# A nanobody against an arginine-bearing face of an ArsR regulator

An arginine stood out from a helix near the end of the target chain, and the starting nanobody surrounded it with a glutamate, an isoleucine and a tyrosine. The target was an ArsR family transcriptional regulator from the PVC group, possibly just one domain of it. All structures and binding effects here, however reasonable they look, were computed and not measured.

Target sequence: MAPNALLQSNRLFKAFADPTRLRILNLLRARQLCVCELIAVLKLPQSTVSRHLAYLKRAGLVDSWEEGARANYRLAKPGGKLHQALLGCVGTCLGDEVGQFKVDRQALLEKAIRC

Starting nanobody: QVQLVESGGGSVQAGGSLRLSCAASGVTSSNTIMGWFRQAPGKQREFVAAIEVGNGDLYYADSVKGRFTITRDNAKNTMYLQMDSLKPEDTAVYYCNAIVILSNYHTSEYWGQGTQVTVSS

Structure prediction before any mutation:
Amino acid sequence: MAPNALLQSNRLFKAFADPTRLRILNLLRARQLCVCELIAVLKLPQSTVSRHLAYLKRAGLVDSWEEGARANYRLAKPGGKLHQALLGCVGTCLGDEVGQFKVDRQALLEKAIRC
Amino acid sequence: QVQLVESGGGSVQAGGSLRLSCAASGVTSSNTIMGWFRQAPGKQREFVAAIEVGNGDLYYADSVKGRFTITRDNAKNTMYLQMDSLKPEDTAVYYCNAIVILSNYHTSEYWGQGTQVTVSS
Repeated sequence: MAPNALLQSNRLFKAFADPTRLRILNLLRARQLCVCELIAVLKLPQSTVSRHLAYLKRAGLVDSWEEGARANYRLAKPGGKLHQALLGCVGTCLGDEVGQFKVDRQALLEKAIRC
Repeated sequence: QVQLVESGGGSVQAGGSLRLSCAASGVTSSNTIMGWFRQAPGKQREFVAAIEVGNGDLYYADSVKGRFTITRDNAKNTMYLQMDSLKPEDTAVYYCNAIVILSNYHTSEYWGQGTQVTVSS
């Protein structure tokens, strides 16, 4: 059964309404990342990063899979127009105004490829 | 199908300058990050500089900041790395790199074949 459209919209807006989750979504726009890369770039406790990733997964914004001992994440395929628009806006609407996003990108680019 | 072709490598004395070019073909998305990495003998490949095509944001490794300048000619789909005040430790093979974001969950990464830069003391 598909959820009510207004409830689904509310869940999407709530998932985006957090500074840490916005940083995670922005980083994943460039490529899939393992949890260790996200922790290293975000400089936050593992438990905090894991909690936000679980939230994003329940909201349908990310997919995860395991490769050996590593947990990997990528952006989920948008399930509708609102989802697609909000993800697009993270990159275009927020990118120019959020200095933290540039710091995060710099750190990701300097990270070793092997994670 | 994206192809990256580097040019502009060569030998130069310390303190000199070189300009590297990376011609990109097949890149049609503004959701692209283009950049330069380098690898010296016996060392791991390291980040040098990058540009986000869509918003123009620039990124530099600390070791090159103030000496190297990355630019892009949008009309020619060509990225440049101006390398000034070159030092012997800048000696490496320089690789052009592109990360093309095809959709919110689909990305592809491309590398050029590399161009040698040698800086003599």

Residues are numbered sequentially along each chain, not by an antibody scheme. At each step a script mutated the incumbent, the best nanobody so far.

## The CDR2 and CDR3 contacts

Step 1 paired Y59L with Y105Q, and the model found the result far less likely to bind. Binder Y59 had lain along target K102, R105, Q106 and L109, while binder Y105 rested on target K77 and P78. With both rings gone, no reliable pose emerged, and either loss could have been responsible.

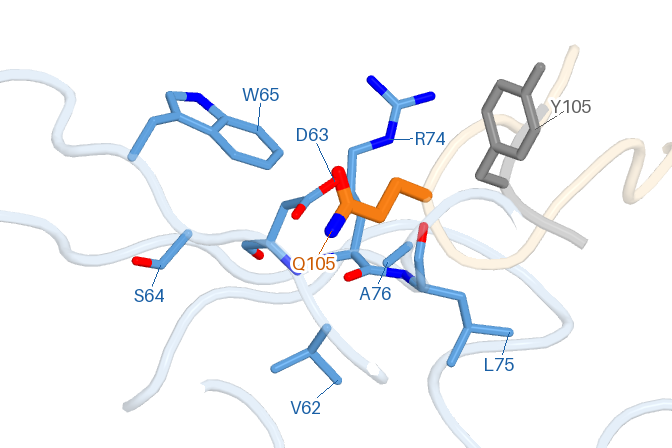
Y105Q overlaid on the earlier pose near target W65, R74, L75 and A76, with the old side chain gray, the new one orange and target residues blue. Only one of the repeated predictions is pictured each time, with dashes for its possible hydrogen bonds; the text follows the consensus of the predictions, so the two can differ.

In step 2, I33V and N55F were computed to be strongly unfavorable. Binder I33 had leaned against target R105, and binder N55 had grazed target D96. Valine has less reach, and phenylalanine puts a greasy ring near an acid, but the variant's placement was too uncertain to check either explanation.

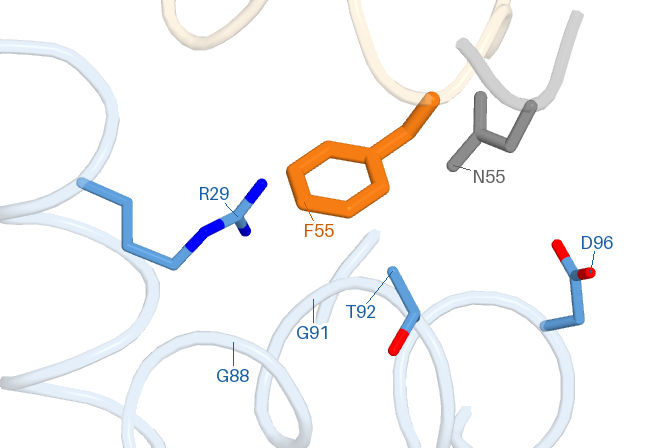
N55F with target G91, T92 and D96.

G54L and Y105F, in step 3, made binding more likely by the model and gave a new incumbent. Binder L54 reached target T92, where glycine had made no steady contact. Binder F105 settled among target L75, P78, Q84, L87 and G88, a largely nonpolar patch that may suit a ring without a hydroxyl. Binder E52 also gained a salt bridge to target R29, and the backbone hydrogen bond between binder S103 and target Q84 appeared, though binder N104 left target L87. Neither mutation could be credited alone.

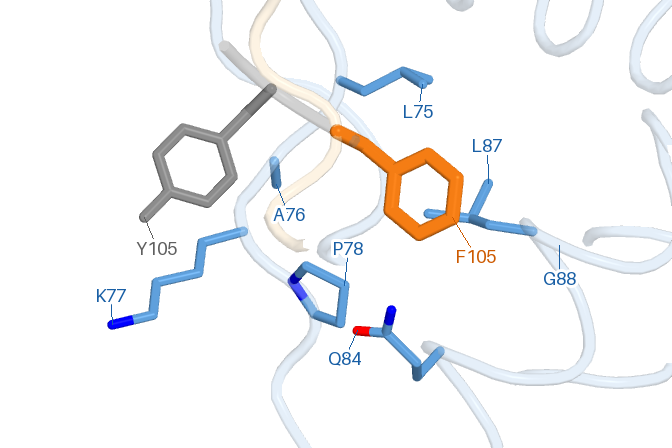
Y105F among target L75, P78, Q84, L87 and G88.

Step 4 tried Y59S with H106R, and the predicted chance of binding fell sharply. Serine could hardly cover the stretch of target helix that tyrosine had. Binder H106 had touched target R74, so arginine there may have added repulsion. The model could not settle on a pose.

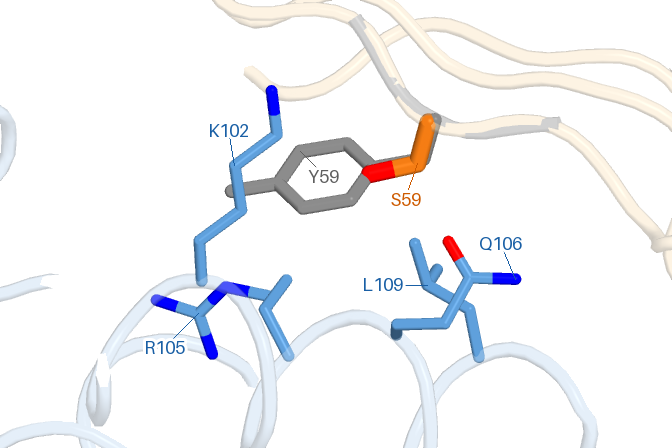
Y59S overlaid on the earlier pose, with target K102, R105, Q106 and L109.

For step 5, Y59T and N104K were computed to be highly unfavorable. The ring at binder position 59 again gave way to a small side chain. Binder N104 had only brushed target A76, K77 and P78, and a lysine might be repelled by that K77, though no dependable structure was available to show it.

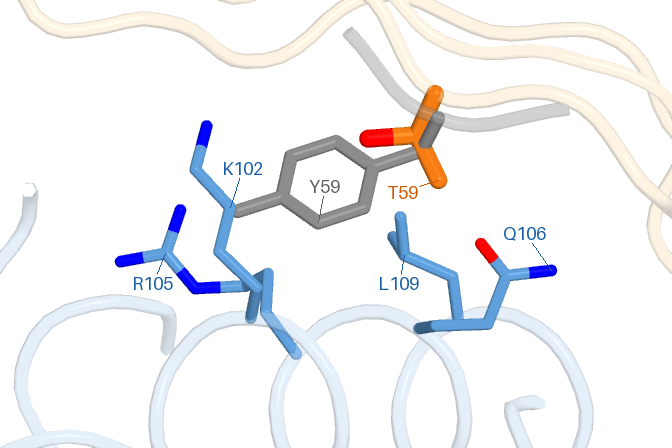
Y59T beside target K102, R105, Q106 and L109.

## Target R29, A30 and the neighboring helices

Step 6 combined N31D and T107S, yielding a design far more likely to bind, by the model, which became the incumbent. Binder N31 had scarcely reached target R29, whereas the similarly sized but charged D31 formed a salt bridge with it. Binder S107 kept threonine's contact with target A30 and added a hydrogen bond to its backbone, perhaps because it could turn more freely without the methyl group. These gains apparently outweighed binder E52 losing target R29 and binder F105 losing target G88.

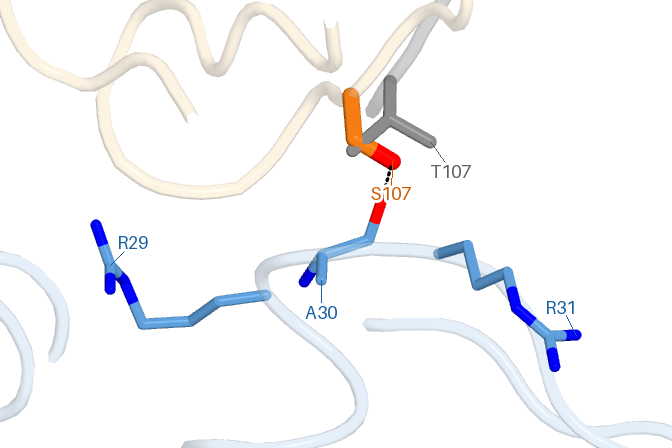
T107S next to target R29, A30 and R31.

D31Y and I33K followed in step 7 and left the nanobody much less likely to bind in the model, with no credible pose. Tyrosine removed the acid that had paired with target R29, and lysine put a positive charge where isoleucine had met target R105. Both plausibly worked against this basic surface.

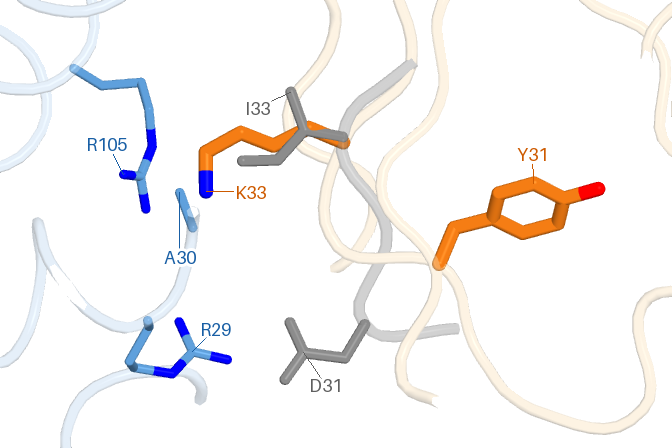
D31Y and I33K overlaid on the earlier pose, with target R29, A30 and R105.

In step 8, the computed effect of D31N with D57E was unfavorable. Back as asparagine, binder position 31 lost its salt bridge and only skimmed target R29, although binder E52 picked up that arginine again. Binder D57 had hardly touched target G95 and K102; the longer E57 formed a salt bridge with K102 but also pressed against the like-charged target D96. The loss fitted a useful role for binder D31, with the clash of acids another possible cause.

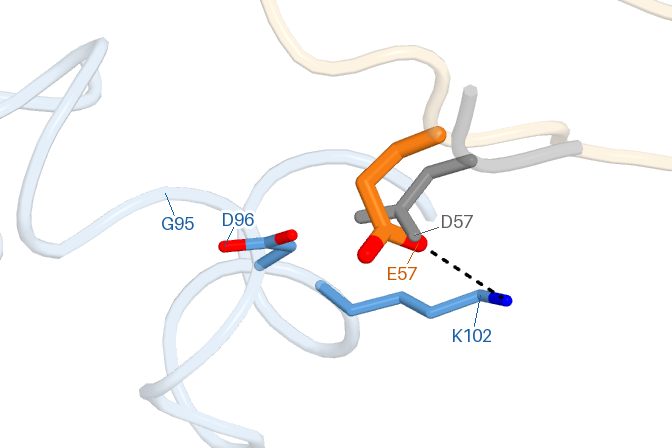
D57E with target G95, D96 and K102.

## Binder position 59 and the CDR3 loop

Step 9 introduced Y59R and S103R, a pair computed to be severely unfavorable. One arginine replaced the ring next to target K102 and R105, and the other replaced the serine at the backbone hydrogen bond with target Q84. Charge repulsion and crowding were reasonable suspects, but the pose was too doubtful to tell.

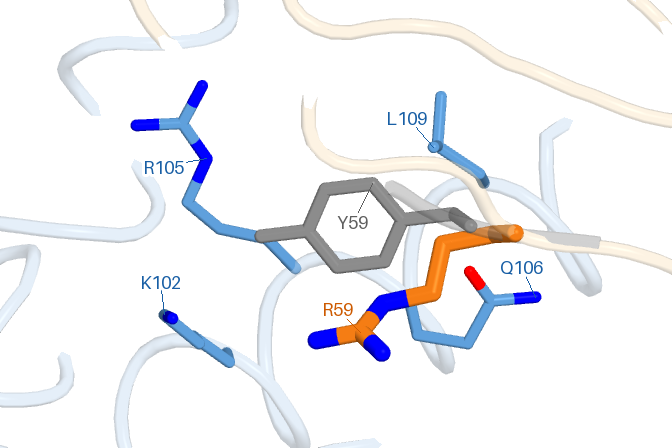
Y59R facing target K102, R105, Q106 and L109.

With Y59W and F105Y in step 10, the model judged binding less likely. Binder W59 kept tyrosine's partners and added a hydrogen bond to the backbone of target K102. Binder Y105 stayed on target L75, K77 and P78 and also touched A76. However, binder E52 lost its salt bridge to target R105, possibly displaced by the larger ring at position 59.

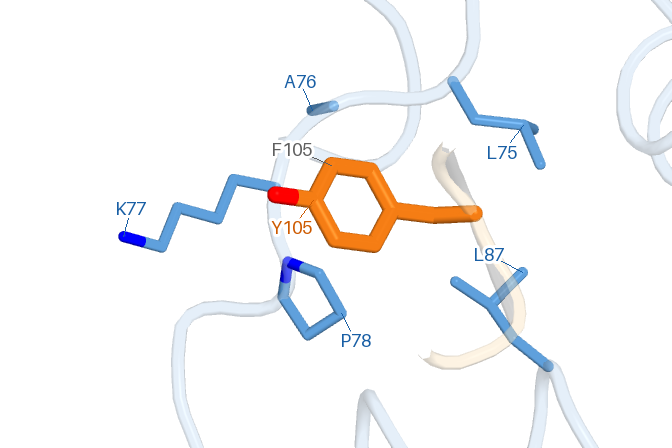
F105Y against target L75, A76, K77 and P78.

Step 11 made S107D alone, and it was computed to be very unfavorable. Serine had sat against target A30 and donated a hydrogen bond to its backbone; aspartate made no lasting contact. A carboxylate cannot donate that bond and is repelled by a carbonyl oxygen, which probably explained the loss. Binder S103 also let go of target Q84, and binder D57 drew close to the like-charged target D96.

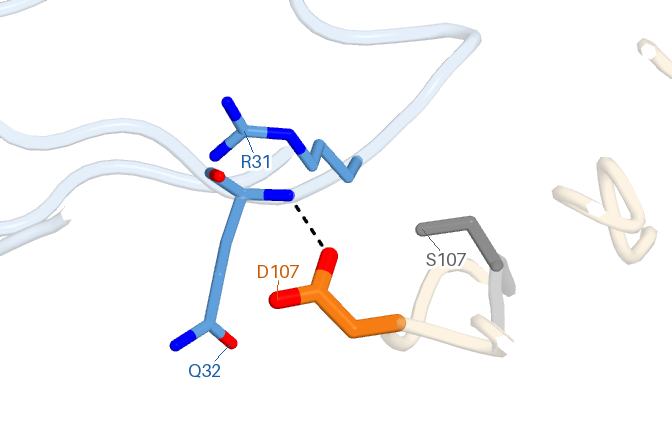
S107D near target R31 and Q32, with the old binder overlaid on the new pose.

N55W with Y59N, in step 12, came out far less likely to bind by the model, and no trustworthy pose remained. Binder N55 had been resting on target D96, where tryptophan may have been too bulky. Every non-aromatic replacement of binder Y59 had now coincided with losing the pose, suggesting a need for a broad ring, although each had come with a second mutation.

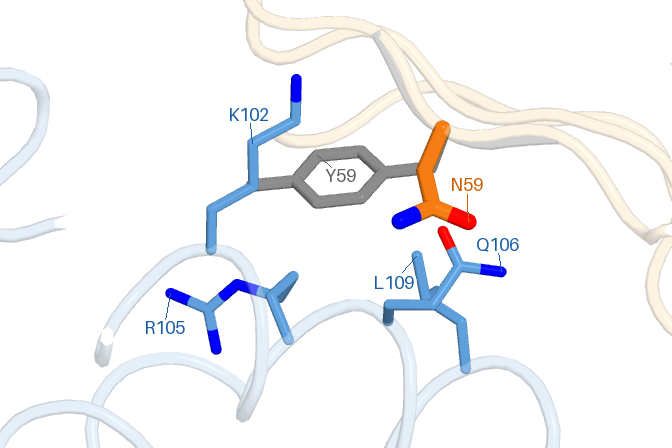
Y59N overlaid on the earlier pose, with target K102, R105, Q106 and L109.

Step 13 joined L54F to F105Y and left the predicted likelihood of binding essentially unchanged, so the incumbent stayed. Binder F54 lay against target T92, which leucine by then only grazed, and binder N55 gained a hydrogen bond to target D96. Binder Y105 again added target A76 to the ring's contacts. Unless the effects cancelled, either ring was acceptable at position 105, pointing to Y59W as the likelier cost in step 10.

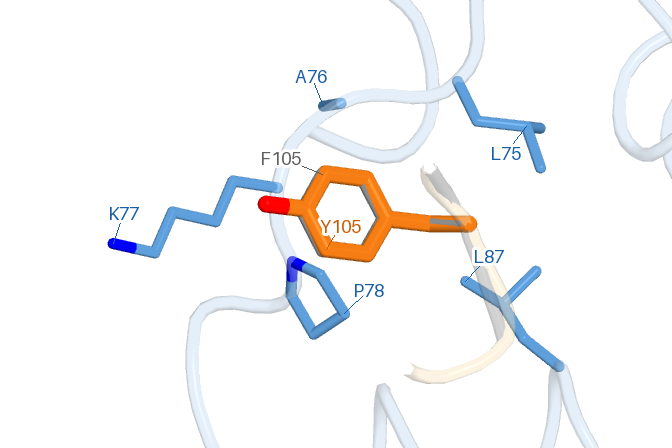
F105Y with target L75, A76, K77, P78 and L87.

## Side chains facing target Q84, R105 and A30

In step 14, I101L and N104H were computed to be heavily unfavorable. Binder L101 touched target R29 as isoleucine had. In the incumbent, binder N104 lay on target L87 and G88 and hydrogen-bonded to the backbone of target Q84. Histidine kept the packing but not the bond, and binder S103 lost its bond to Q84 too. The compact amide may have fitted this helix better than a ring.

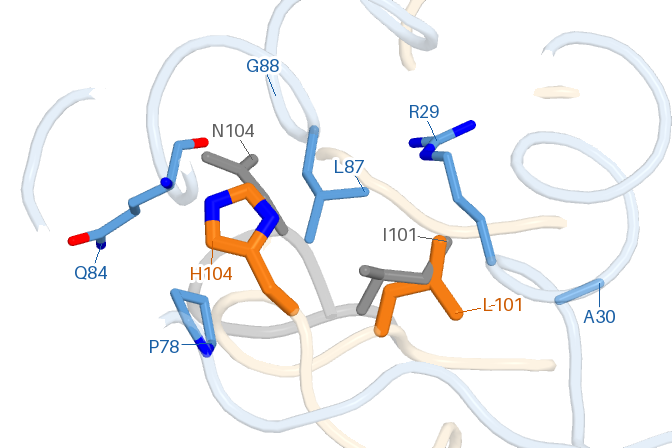
I101L and N104H with target R29, Q84, L87 and G88.

Step 15, I33E with S103D, lowered the modelled likelihood of binding. Binder E33 made a salt bridge to target R105, but binder E52 lost its own, so the arginine merely changed partners. Binder D103 gave up the hydrogen bond to target Q84 and only brushed that residue and P78. New bonds from binder N55 to target D96 and binder D62 to target E110 did not compensate.

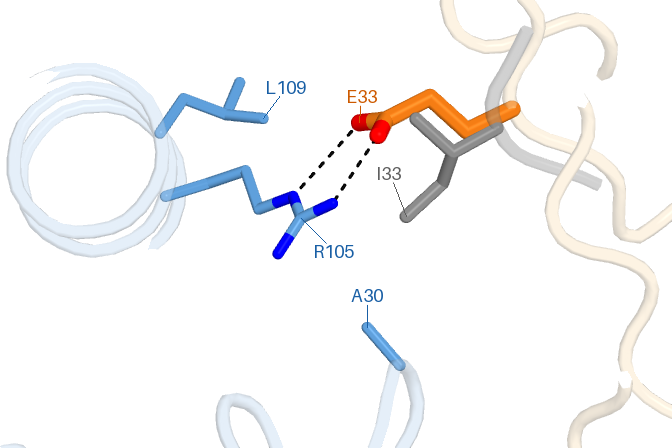
I33E with target A30, R105 and L109.

I99V, alone in step 16, was computed to be favorable and was carried forward. Valine touched target A30 just as isoleucine had, with one carbon fewer. Binder L58 gained a backbone hydrogen bond with target K102, while binder S103 lost its bond to target Q84. The smaller side chain may have let the nanobody settle differently, but the contacts did not clearly explain the gain.

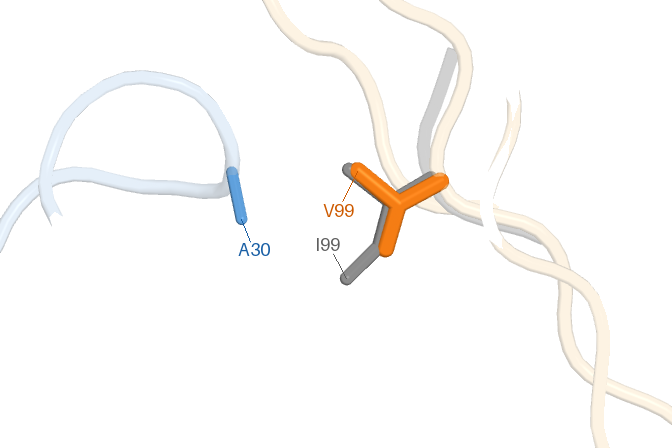
I99V beside target A30.

## The whole interface

The best design came from step 16 and carried N31D, G54L, I99V, Y105F and T107S. It had a confidently modelled interface and was predicted to be far more likely to bind than the starting nanobody.

Final nanobody: QVQLVESGGGSVQAGGSLRLSCAASGVTSSDTIMGWFRQAPGKQREFVAAIEVLNGDLYYADSVKGRFTITRDNAKNTMYLQMDSLKPEDTAVYYCNAVVILSNFHSSEYWGQGTQVTVSS

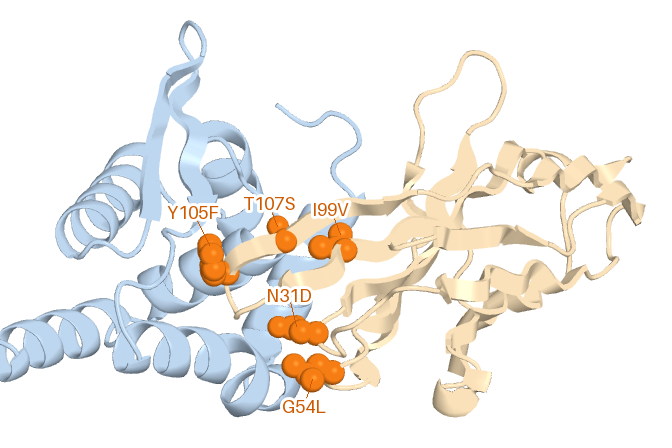
The final complex, with the target pale blue, the binder pale orange and side chains that differ from the start shown as orange spheres.

The predictions favored an acid for each of two target arginines: binder D31 for R29 and binder E52 for R105, with binder I101 and I33 packed against those arginines, respectively. They favored tyrosine at binder position 59, spanning the target helix from K102 to L109, and phenylalanine or tyrosine at position 105, over target L75, K77 and P78. Compact side chains did best at target A30, namely binder V99 and the hydrogen-bond donor S107, while binder N104 suited the backbone of target Q84.

The clearest thing to avoid, by the model, was aspartate at binder position 107. Evidence from paired mutations also argued against replacing Y59 or I33, adding lysine or arginine near this basic surface, placing large rings at position 55, and extending an acid toward target D96.